Side-chain swaps in a minibinder against phosphohistidine phosphatase SixA

Target, SixA from Spirochaetales: MAASPMIVGVDKIRETKMYLYLIQHAQSKPKEEDPQRGITQNGERVTEQMADYFKRLKPRIREIWHSDKLRARQTADIMANSIGLKEKLIEKPGLAPMAEVLKIKEQLMAIEDNIMVVGHLPHLARLSSVLLSGDQEAELIRFSNSAIVCLEREGRHWQLAWMVVPNNVIMK

Starting binder: MDDLTDDEIEDAYEQLNNEIVAEAAAAAIRREGLDPDEPGVVVVLARRDGSQTSIAARDPEEWLEILRRHRRR

The predicted pose of the binder on its target:
Amino acid sequence: MAASPMIVGVDKIRETKMYLYLIQHAQSKPKEEDPQRGITQNGERVTEQMADYFKRLKPRIREIWHSDKLRARQTADIMANSIGLKEKLIEKPGLAPMAEVLKIKEQLMAIEDNIMVVGHLPHLARLSSVLLSGDQEAELIRFSNSAIVCLEREGRHWQLAWMVVPNNVIMK
Amino acid sequence: MDDLTDDEIEDAYEQLNNEIVAEAAAAAIRREGLDPDEPGVVVVLARRDGSQTSIAARDPEEWLEILRRHRRR
């Protein structure tokens, strides 16, 4: 590096990490009960609890991306309301359950700001696996409804930072 | 049996993953001496050697402290 000390310090000032928050949508109704497959009352309550916990981390998030499915939008709404990002919800093509992951990967690689994505299985499992290992079939992360997975990127390298899974056992 | 719909495929993944994760979460909760029937969360932390550890937390302050401690590692 022939750069001055000031140029080297720029990366340290930004911390150089990009955080990606991946959320599987809340528990949703079967289509026999609701053709739109909206989230259940239990799913809403669990997600509100998760959103309250997440808010206390004081996350800095530019946008919340979600699929066109009602269950994903409803989950994203709960997160956005809790963390004050209601004007930053974006319905994003390419987040459906069986969508290709590589287009979303390319978009995320181009972004330095933190992003939250509300999506589906197997898409999230494939997305996280391709980011972490280059192999979308590696099954590296097991999601559950309303869980929050935090990946971090430094340069071009991704790693799992943490994951939080709600305990739903007593939800009757 | 020719084709599953996208919804059926998603639901199958969801059911399997929810079952596996619930078992792992319950084990982590019991390891902490806590009751898995009580509400809470399980925090999974990635270590530098690629291994993972799971810690049960029952309220936001416990979650925050777990994450703060992890960053100091």
């Amino acid at each position: 590096m022939a750069a001055s000390p000031m140029i080297v310090g720029v990366d340290k000032i930004r911390e150089t990490k990009m955080y990606l928050y991946l959320i599987q949508h809340a528990q949703s109704k079967p289509k026999e009960e609701d053709p739109q497959r909206g989230i259940t009352q239990n799913g809403e309550r669990v997600t509100e609890q998760m959103a309250d916990y997440f808010k206390r981390l004081k996350p800095r998030i530019r946008e919340i991306w979600h699929s066109d499915k009602l269950r994903a939008r409803q989950t994203a709404d709960i997160m956005a309301n809790s963390i004050g990002l209601k004007e930053k919800l974006i319905e994003k093509p390419g987040l459906a359950p069986m969508a290709e992951v590589l287009k979303i990967k390319e978009q995320l690689m181009a972004i330095e700001d933190n992003i939250m994505v509300v999506g589906h299985l197997p898409h999230l499992a494939r997305l996280s696996s391709v980011l972490l290992s280059g192999d979308q079939e590696a099954e590296l992360i097991r999601f559950s409804n309303s869980a929050i997975v935090c990946l971090e990127r430094e340069g071009r390298h991704w790693q799992l930072a943490w994951m939080v899974v709600p305990n739903n056992v007593i939800m009757k | 049996m020719d084709d599953l719909t996208d919804d059926e495929i998603e639901d199958a993944y969801e059911q399997l993953n929810n079952e596996i994760v619930a078992e792992a979460a319950a084990a982590a909760i019991r390891r902490e001496g806590l009751d898995p029937d009580e509400p809470g969360v399980v925090v999974v932390l990635a270590r530098r050697d690629g291994s993972q550890t799971s810690i049960a937390a029952r309220d936001p302050e416990e979650w925050l402290e777990i994450l703060r401690r992890h960053r100091r590692r």

All structures and binding outcomes described here came from computed predictions, and none was measured.

(1) The binder swaps p.Asn18Leu + p.Asp37Tyr + p.Leu67Trp were predicted to make it bind far more weakly than the starting design. Asn18, in the first helix, had hydrogen-bonded to target Asn145, which a leucine side chain cannot do. Loop residue Asp37 had grazed target Val169, and Leu67, in the second helix, had rested on target Leu57 and Trp162. The candidate could not be placed reliably, leaving the cause unresolved.

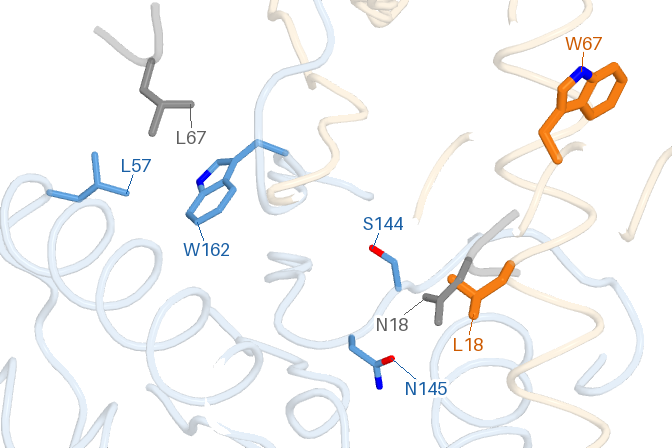
Binder p.Asn18Leu + p.Leu67Trp near target Leu57, Ser144, Asn145 and Trp162, with old side chains gray, new ones orange and target residues blue. Each close-up shows one of several predicted models, with close polar atoms joined by dashes; the description keeps to bonds found in a majority of the models.

(2) With p.Glu10Lys + p.Val21Leu, predicted binding was much weaker, and no dependable pose emerged. In the first helix, Glu10 had formed a salt bridge with target Arg71 and hydrogen bonds with His25 and His120, while Val21 had lain against target Arg142, Ser144 and Val165. A positive lysine probably suited the arginine and histidines poorly.

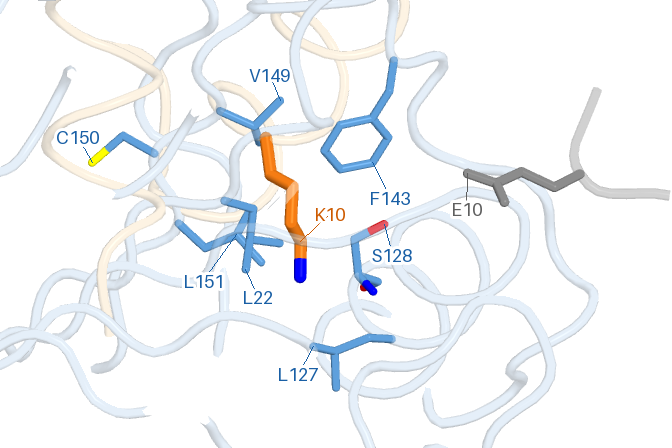
Binder p.Glu10Lys overlaid on the earlier pose, with target Leu127, Phe143 and Val149.

(3) The candidate p.Asp6Phe + p.Asp7Gln was also predicted to bind far more weakly. Early in the first helix, Asp6 had contacted target Met98, and Asp7 had paired with target Arg37 and Arg71. Removing negative charge near these arginines may have mattered, although the new pose was too uncertain to tell.

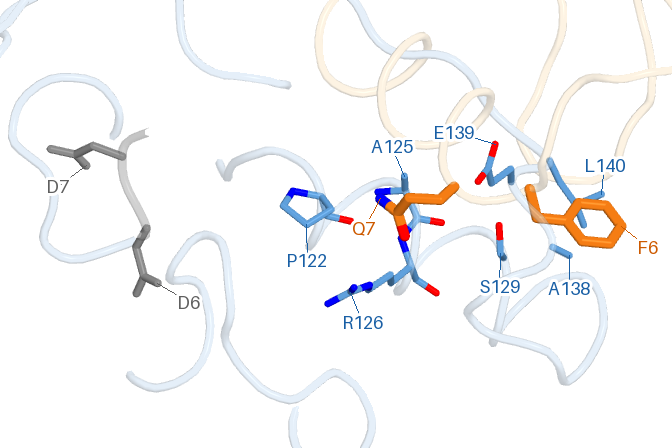
Binder p.Asp6Phe + p.Asp7Gln overlaid on the earlier pose, with target Pro122, Arg126 and Leu140.

(4) For p.Glu10Asn + p.Asn18Arg, the prediction was much weaker binding, without a trustworthy pose. Asparagine at binder position 10 lacked the charge and reach of glutamate toward target Arg71. Arginine at 18 put a long cation where a compact amide had met target Ser144 and Asn145.

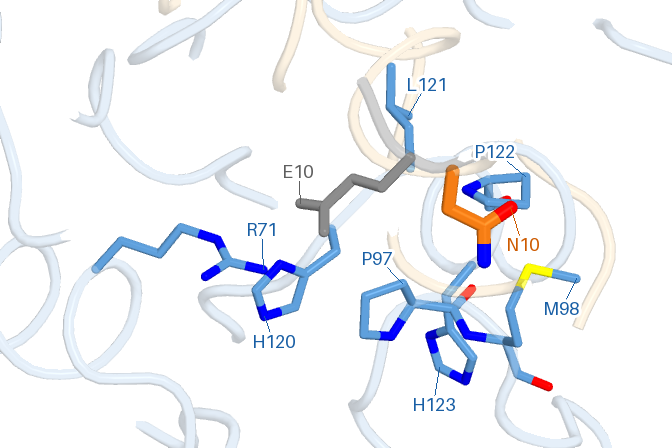
Binder p.Glu10Asn overlaid on the earlier pose, with target Arg71, Pro97 and His120.

(5) Combining p.Glu10Gln + p.Tyr13Ile + p.Glu14Asp sharply weakened predicted binding. The swaps neutralized the binder's partner for target Arg71, removed a ring that had covered target Leu121 and Pro122, and shortened a side chain hydrogen-bonded to target Asn145. No reliable complex was obtained, and their effects could not be separated.

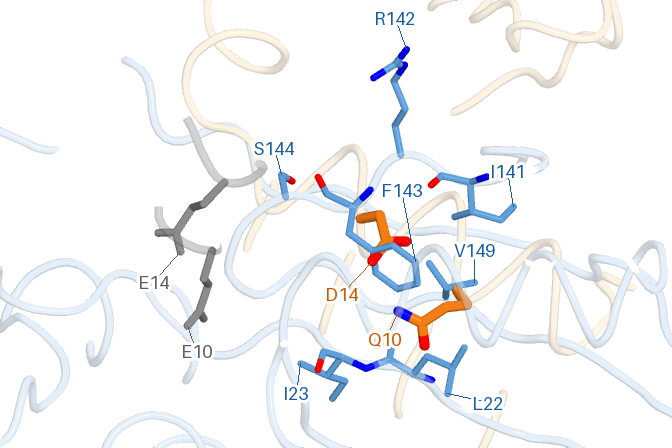
Binder p.Glu10Gln + p.Glu14Asp overlaid on the earlier pose, with target Arg142, Phe143 and Ser144.

(6) The p.Asn18Thr + p.Asp37His + p.Arg58Glu candidate was predicted to bind much more weakly. Thr18 only brushed target Asn145, losing asparagine's hydrogen bonds, and binder Glu14 no longer packed against that residue. Binder loop positions 37 and 58 had little target contact before or after, which suggested position 18 as the likelier cause. The starting design remained the best design so far.

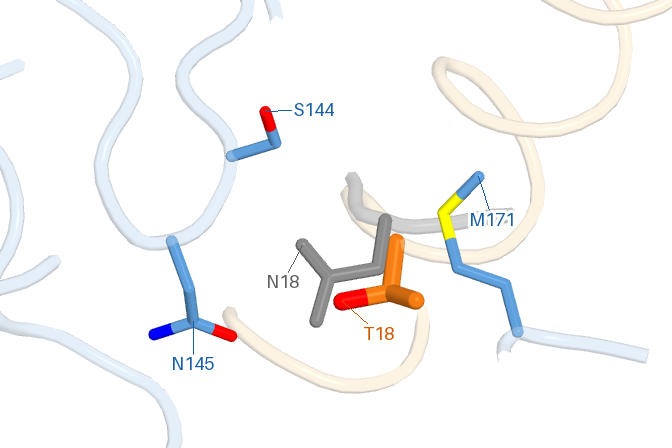
Binder p.Asn18Thr near target Ser144 and Asn145.

(7) With p.Gly40Asp + p.Pro60Glu, the binder was predicted to bind more tightly, and it became the best design so far. Asp40, in the binder's strand, kept the backbone hydrogen bond to target Asn167 and added packing and a hydrogen bond with Tyr53. Glu60, in the second helix, retained proline's contacts with target Tyr53 and Arg56 and formed a salt bridge to the arginine. These polar additions plausibly outweighed losses elsewhere, including the pairing of binder Asp7 with target Arg71.

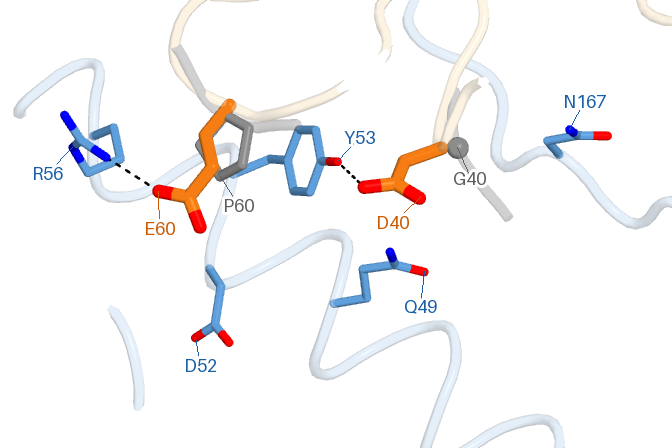
Binder p.Gly40Asp + p.Pro60Glu near target Tyr53, Arg56 and Asn167.

(8) Adding p.Asp40Ile + p.Trp63Gln gave weaker predicted binding than candidate 7. Ile40 touched target Met50 and Tyr53 but lost aspartate's hydrogen bonds. Trp63, in the second helix, had covered target Tyr53, Phe54, Leu57, Trp162 and Val164, whereas the smaller, polar Gln63 reached only Tyr53. The pose also shifted.

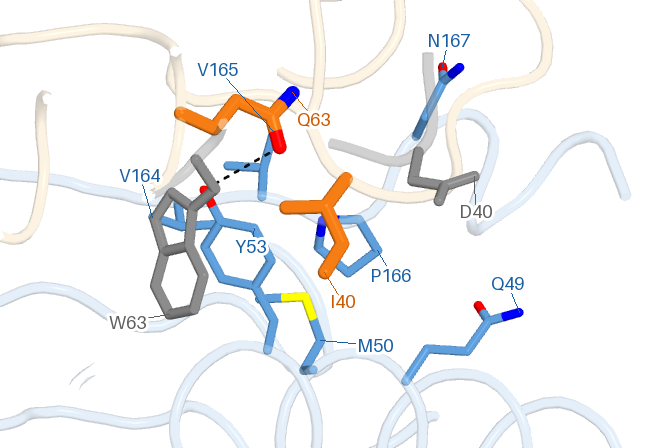
Binder p.Asp40Ile + p.Trp63Gln near target Met50, Tyr53, Val164 and Asn167.

(9) The pair p.Asp40Gln + p.Trp63Leu was likewise predicted to bind more weakly. Gln40 kept the backbone bond to target Asn167 but lost Tyr53. Leu63, although hydrophobic, covered only target Tyr53 and Val164, suggesting that this patch needed a broader side chain.

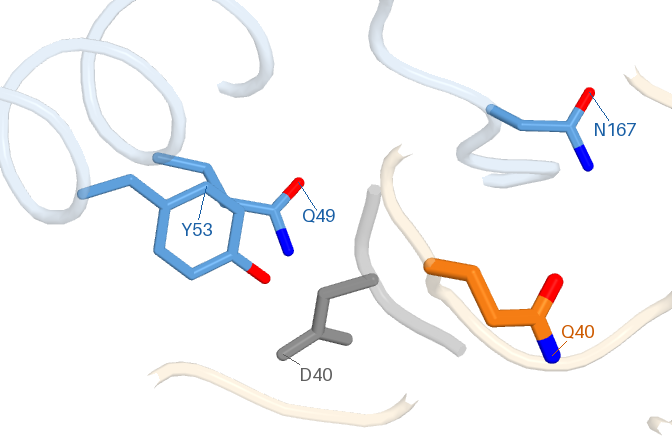
Binder p.Asp40Gln near target Gln49, Tyr53 and Asn167.

(10) After p.Glu10Ala + p.Pro36Lys, predicted binding fell steeply. Ala10 still touched target Pro97 but could not bond to His25, His120 or Arg71. In the binder's loop, Lys36 lost the backbone hydrogen bond that proline had made to target Asn167. The result fitted a need for glutamate at position 10, though that position was never changed alone.

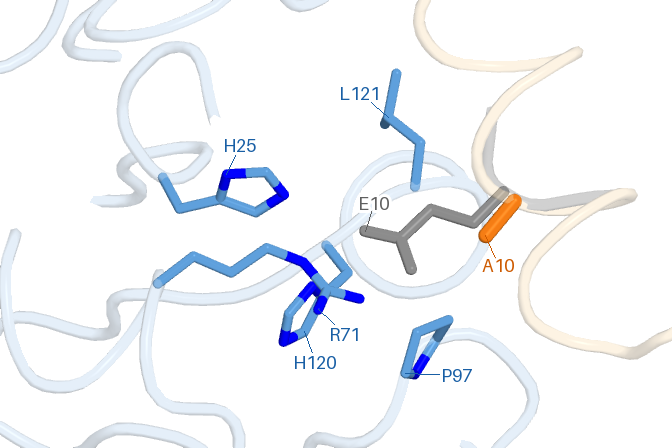
Binder p.Glu10Ala near target His25, Arg71, Pro97 and His120.

(11) The swaps p.Val44Ile + p.Asp59Gly led to weaker predicted binding. In the strand, Ile44 preserved valine's backbone pairing and packing with target Met163. Loop residue Asp59 had merely skimmed target Tyr53, and glycine made no lasting contact. These small differences did not explain the decline.

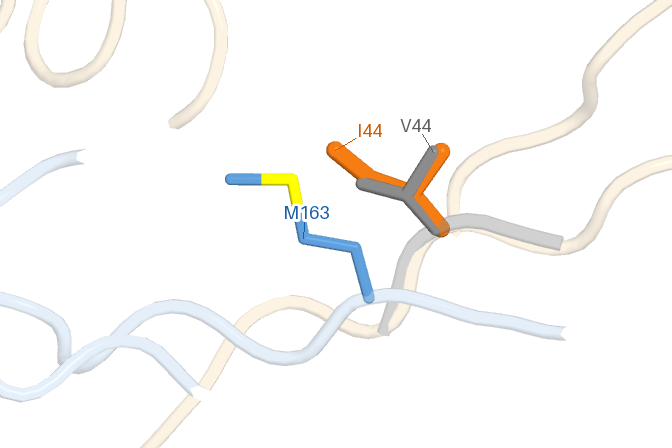
Binder p.Val44Ile beside target Met163.

(12) A binder carrying p.Pro36Asp + p.Ala46Thr was predicted to bind more weakly. Asp36 lost the loop's backbone bond to target Asn167. In the strand, Ala46 had packed against target Leu160 and paired with the Ala161 backbone, whereas Thr46 scarcely reached Leu160. Binder Asn17 also lost its hydrogen bond to target Arg142.

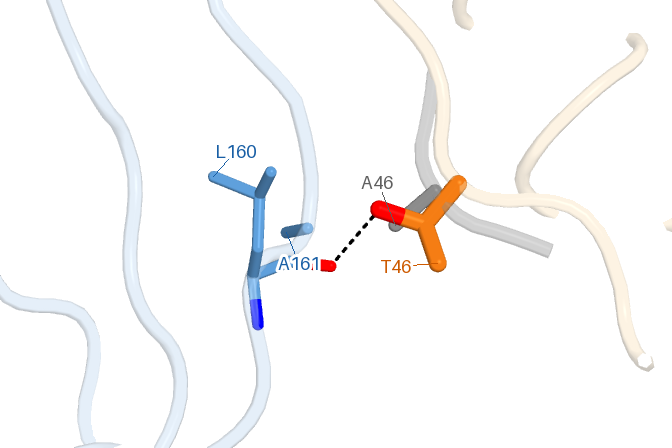
Binder p.Ala46Thr near target Leu160 and Ala161.

(13) The p.Val41Ala + p.Trp63Phe candidate was predicted to bind more tightly and replaced candidate 7 as the best design so far. Strand residue Ala41 kept target Tyr53 but gave up Val164. Phe63 lost target Phe54 yet still covered Tyr53, Leu57, Trp162 and Val164, more than glutamine or leucine had. Elsewhere, binder Asp7 gained salt bridges to target Lys31 and Arg71, and Asp40 met target Gln49. The smaller side chains may have let the binder seat better.

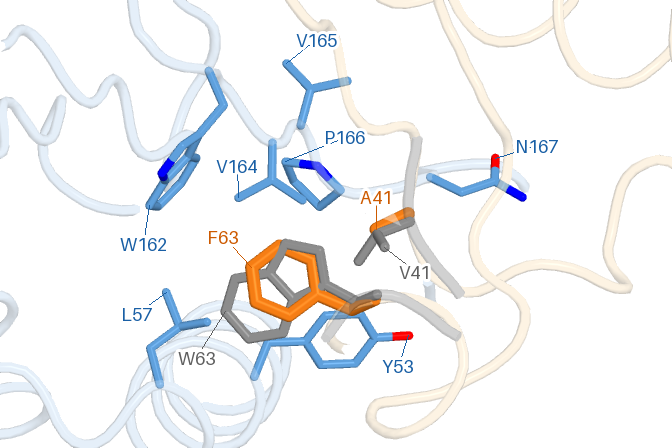
Binder p.Val41Ala + p.Trp63Phe near target Tyr53, Leu57, Trp162 and Val164.

(14) Introducing p.Asp11Trp + p.Val21Tyr made predicted binding far weaker. In the first helix, Trp11 traded a salt bridge with target Arg37 for packing on Pro30 and Arg37. Tyr21 bonded to the target Arg142 backbone but left Ser144. Binder Glu14 switched from target Asn145 to His25 and Arg37, and Glu60 lost its salt bridge to target Arg56. The bulky rings seemed to disturb the existing polar network.

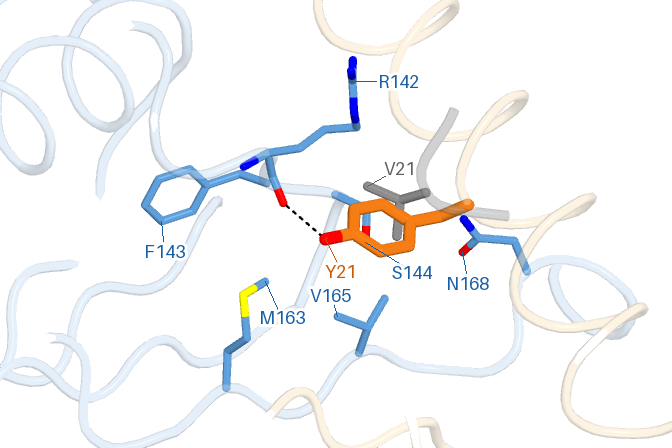
Binder p.Val21Tyr near target Arg142, Phe143, Ser144 and Val165.

(15) With p.Asp7Glu + p.Pro39Val + p.Ala46Pro, tighter binding was predicted, making this the best design so far. The longer Glu7 kept a salt bridge to target Lys31 and exchanged Arg71 for Arg37. Loop residue Val39 preserved the backbone bond to target Asn167. Pro46 packed on target Leu160 and Ala161, and binder Leu45 gained contact with target Trp162 as Phe63 lost it. Charge pairing and strand packing may both have contributed.

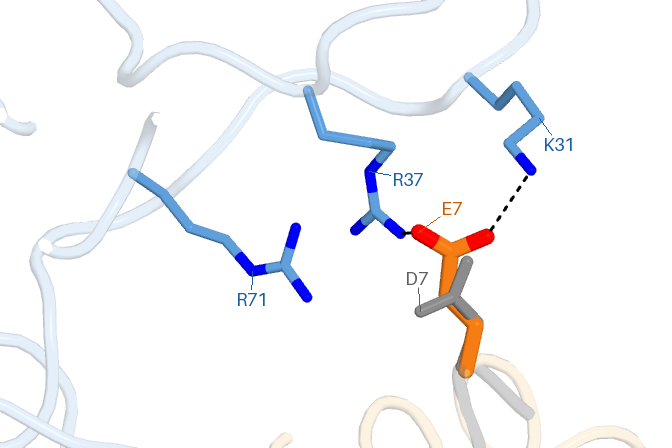
Binder p.Asp7Glu near target Lys31, Arg37 and Arg71.

(16) The swaps p.Ala41Val + p.Pro46Thr left predicted binding essentially unchanged, and candidate 15 was retained. Val41 packed on target Tyr53 and Val164, which alanine now only grazed, while Thr46 largely withdrew from target Leu160 and Ala161. The gain and loss may have cancelled, or neither position mattered greatly.

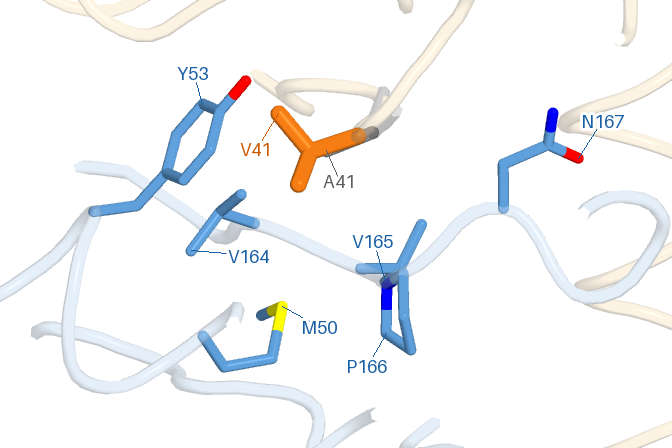
Binder p.Ala41Val near target Tyr53 and Val164.

(17) The candidate p.Asp59Ile + p.Glu60Met was predicted to bind far more weakly. Asp59 had been marginal, but Glu60 had engaged target Tyr53 and Arg56, despite lying near the like-charged Asp52. Neither hydrophobic replacement held a stable target contact. Charge loss alone seemed an incomplete explanation, since the original proline had also packed here.

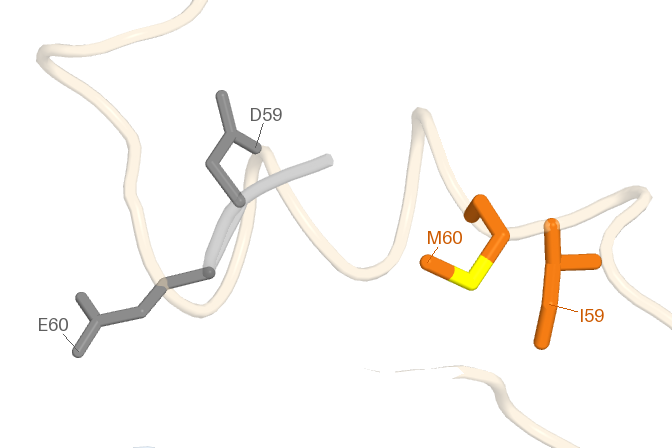
Binder p.Asp59Ile + p.Glu60Met, with the earlier binder overlaid on the new pose and no target residue close enough to draw.

(18) For p.Asp6Glu + p.Glu61Gln, predicted binding was about the same, and the swaps were not kept. Glu6 added a salt bridge to target Lys69, packing on Pro97 and a hydrogen bond to the Met98 backbone. However, Gln61, in the second helix, lost glutamate's salt bridge to target Arg56, and binder Glu7 lost target Lys31, possibly offsetting those gains.

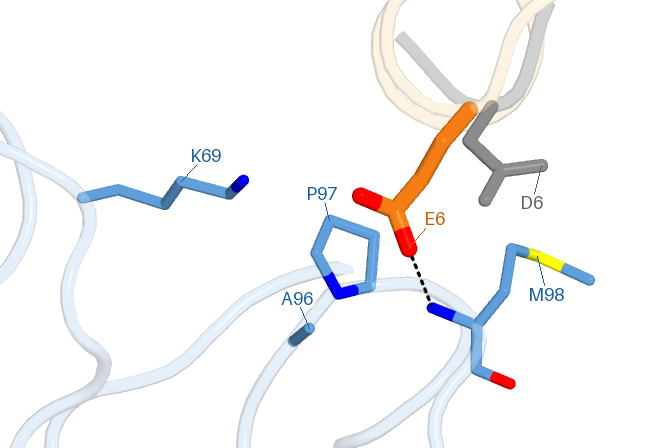
Binder p.Asp6Glu near target Lys69, Pro97 and Met98.

Candidate 15 was the best overall. It carried p.Asp7Glu + p.Pro39Val + p.Gly40Asp + p.Val41Ala + p.Ala46Pro + p.Pro60Glu + p.Trp63Phe and was predicted to bind far more tightly than the starting design, with a confidently modelled interface.

Final binder: MDDLTDEEIEDAYEQLNNEIVAEAAAAAIRREGLDPDEVDAVVVLPRRDGSQTSIAARDEEEFLEILRRHRRR

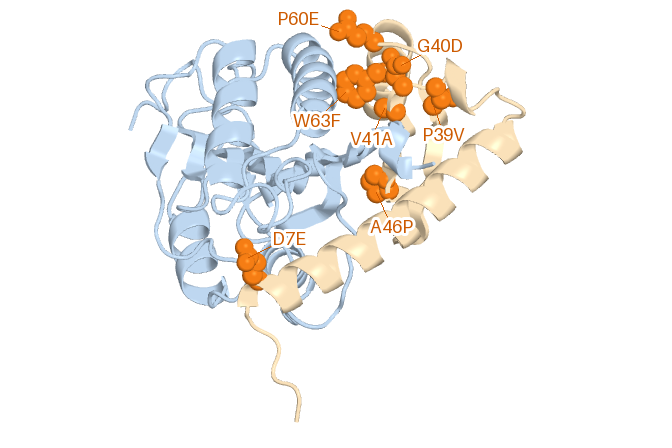
The final complex, with the target pale blue, the binder pale orange and side chains differing from the start as orange spheres.

Because swaps were always combined, preferences at single positions remained inferences. Along the binder's first helix, the predictions favored acidic residues at 7 and 11 facing target Lys31 and Arg37, and Glu10 reaching target His25, His120 and Arg71. They also favored keeping Glu14 and Asn18 for hydrogen bonds to target Asn145, and a compact Val21. In the loop and strand, the favored design had Pro36 beside target Asn167, Asp40 bonded to target Gln49 and Tyr53, and backbone pairing from Val42 and Val44 to target Val165 and Met163. On the second helix, the predictions favored Glu60 opposite target Arg56 and an aromatic residue at 63, with phenylalanine covering target Tyr53, Leu57 and Val164. They argued against replacing Glu10 or Asn18, stripping acids from the first helix, placing bulky rings at 11 and 21, or putting a non-aromatic side chain at 63.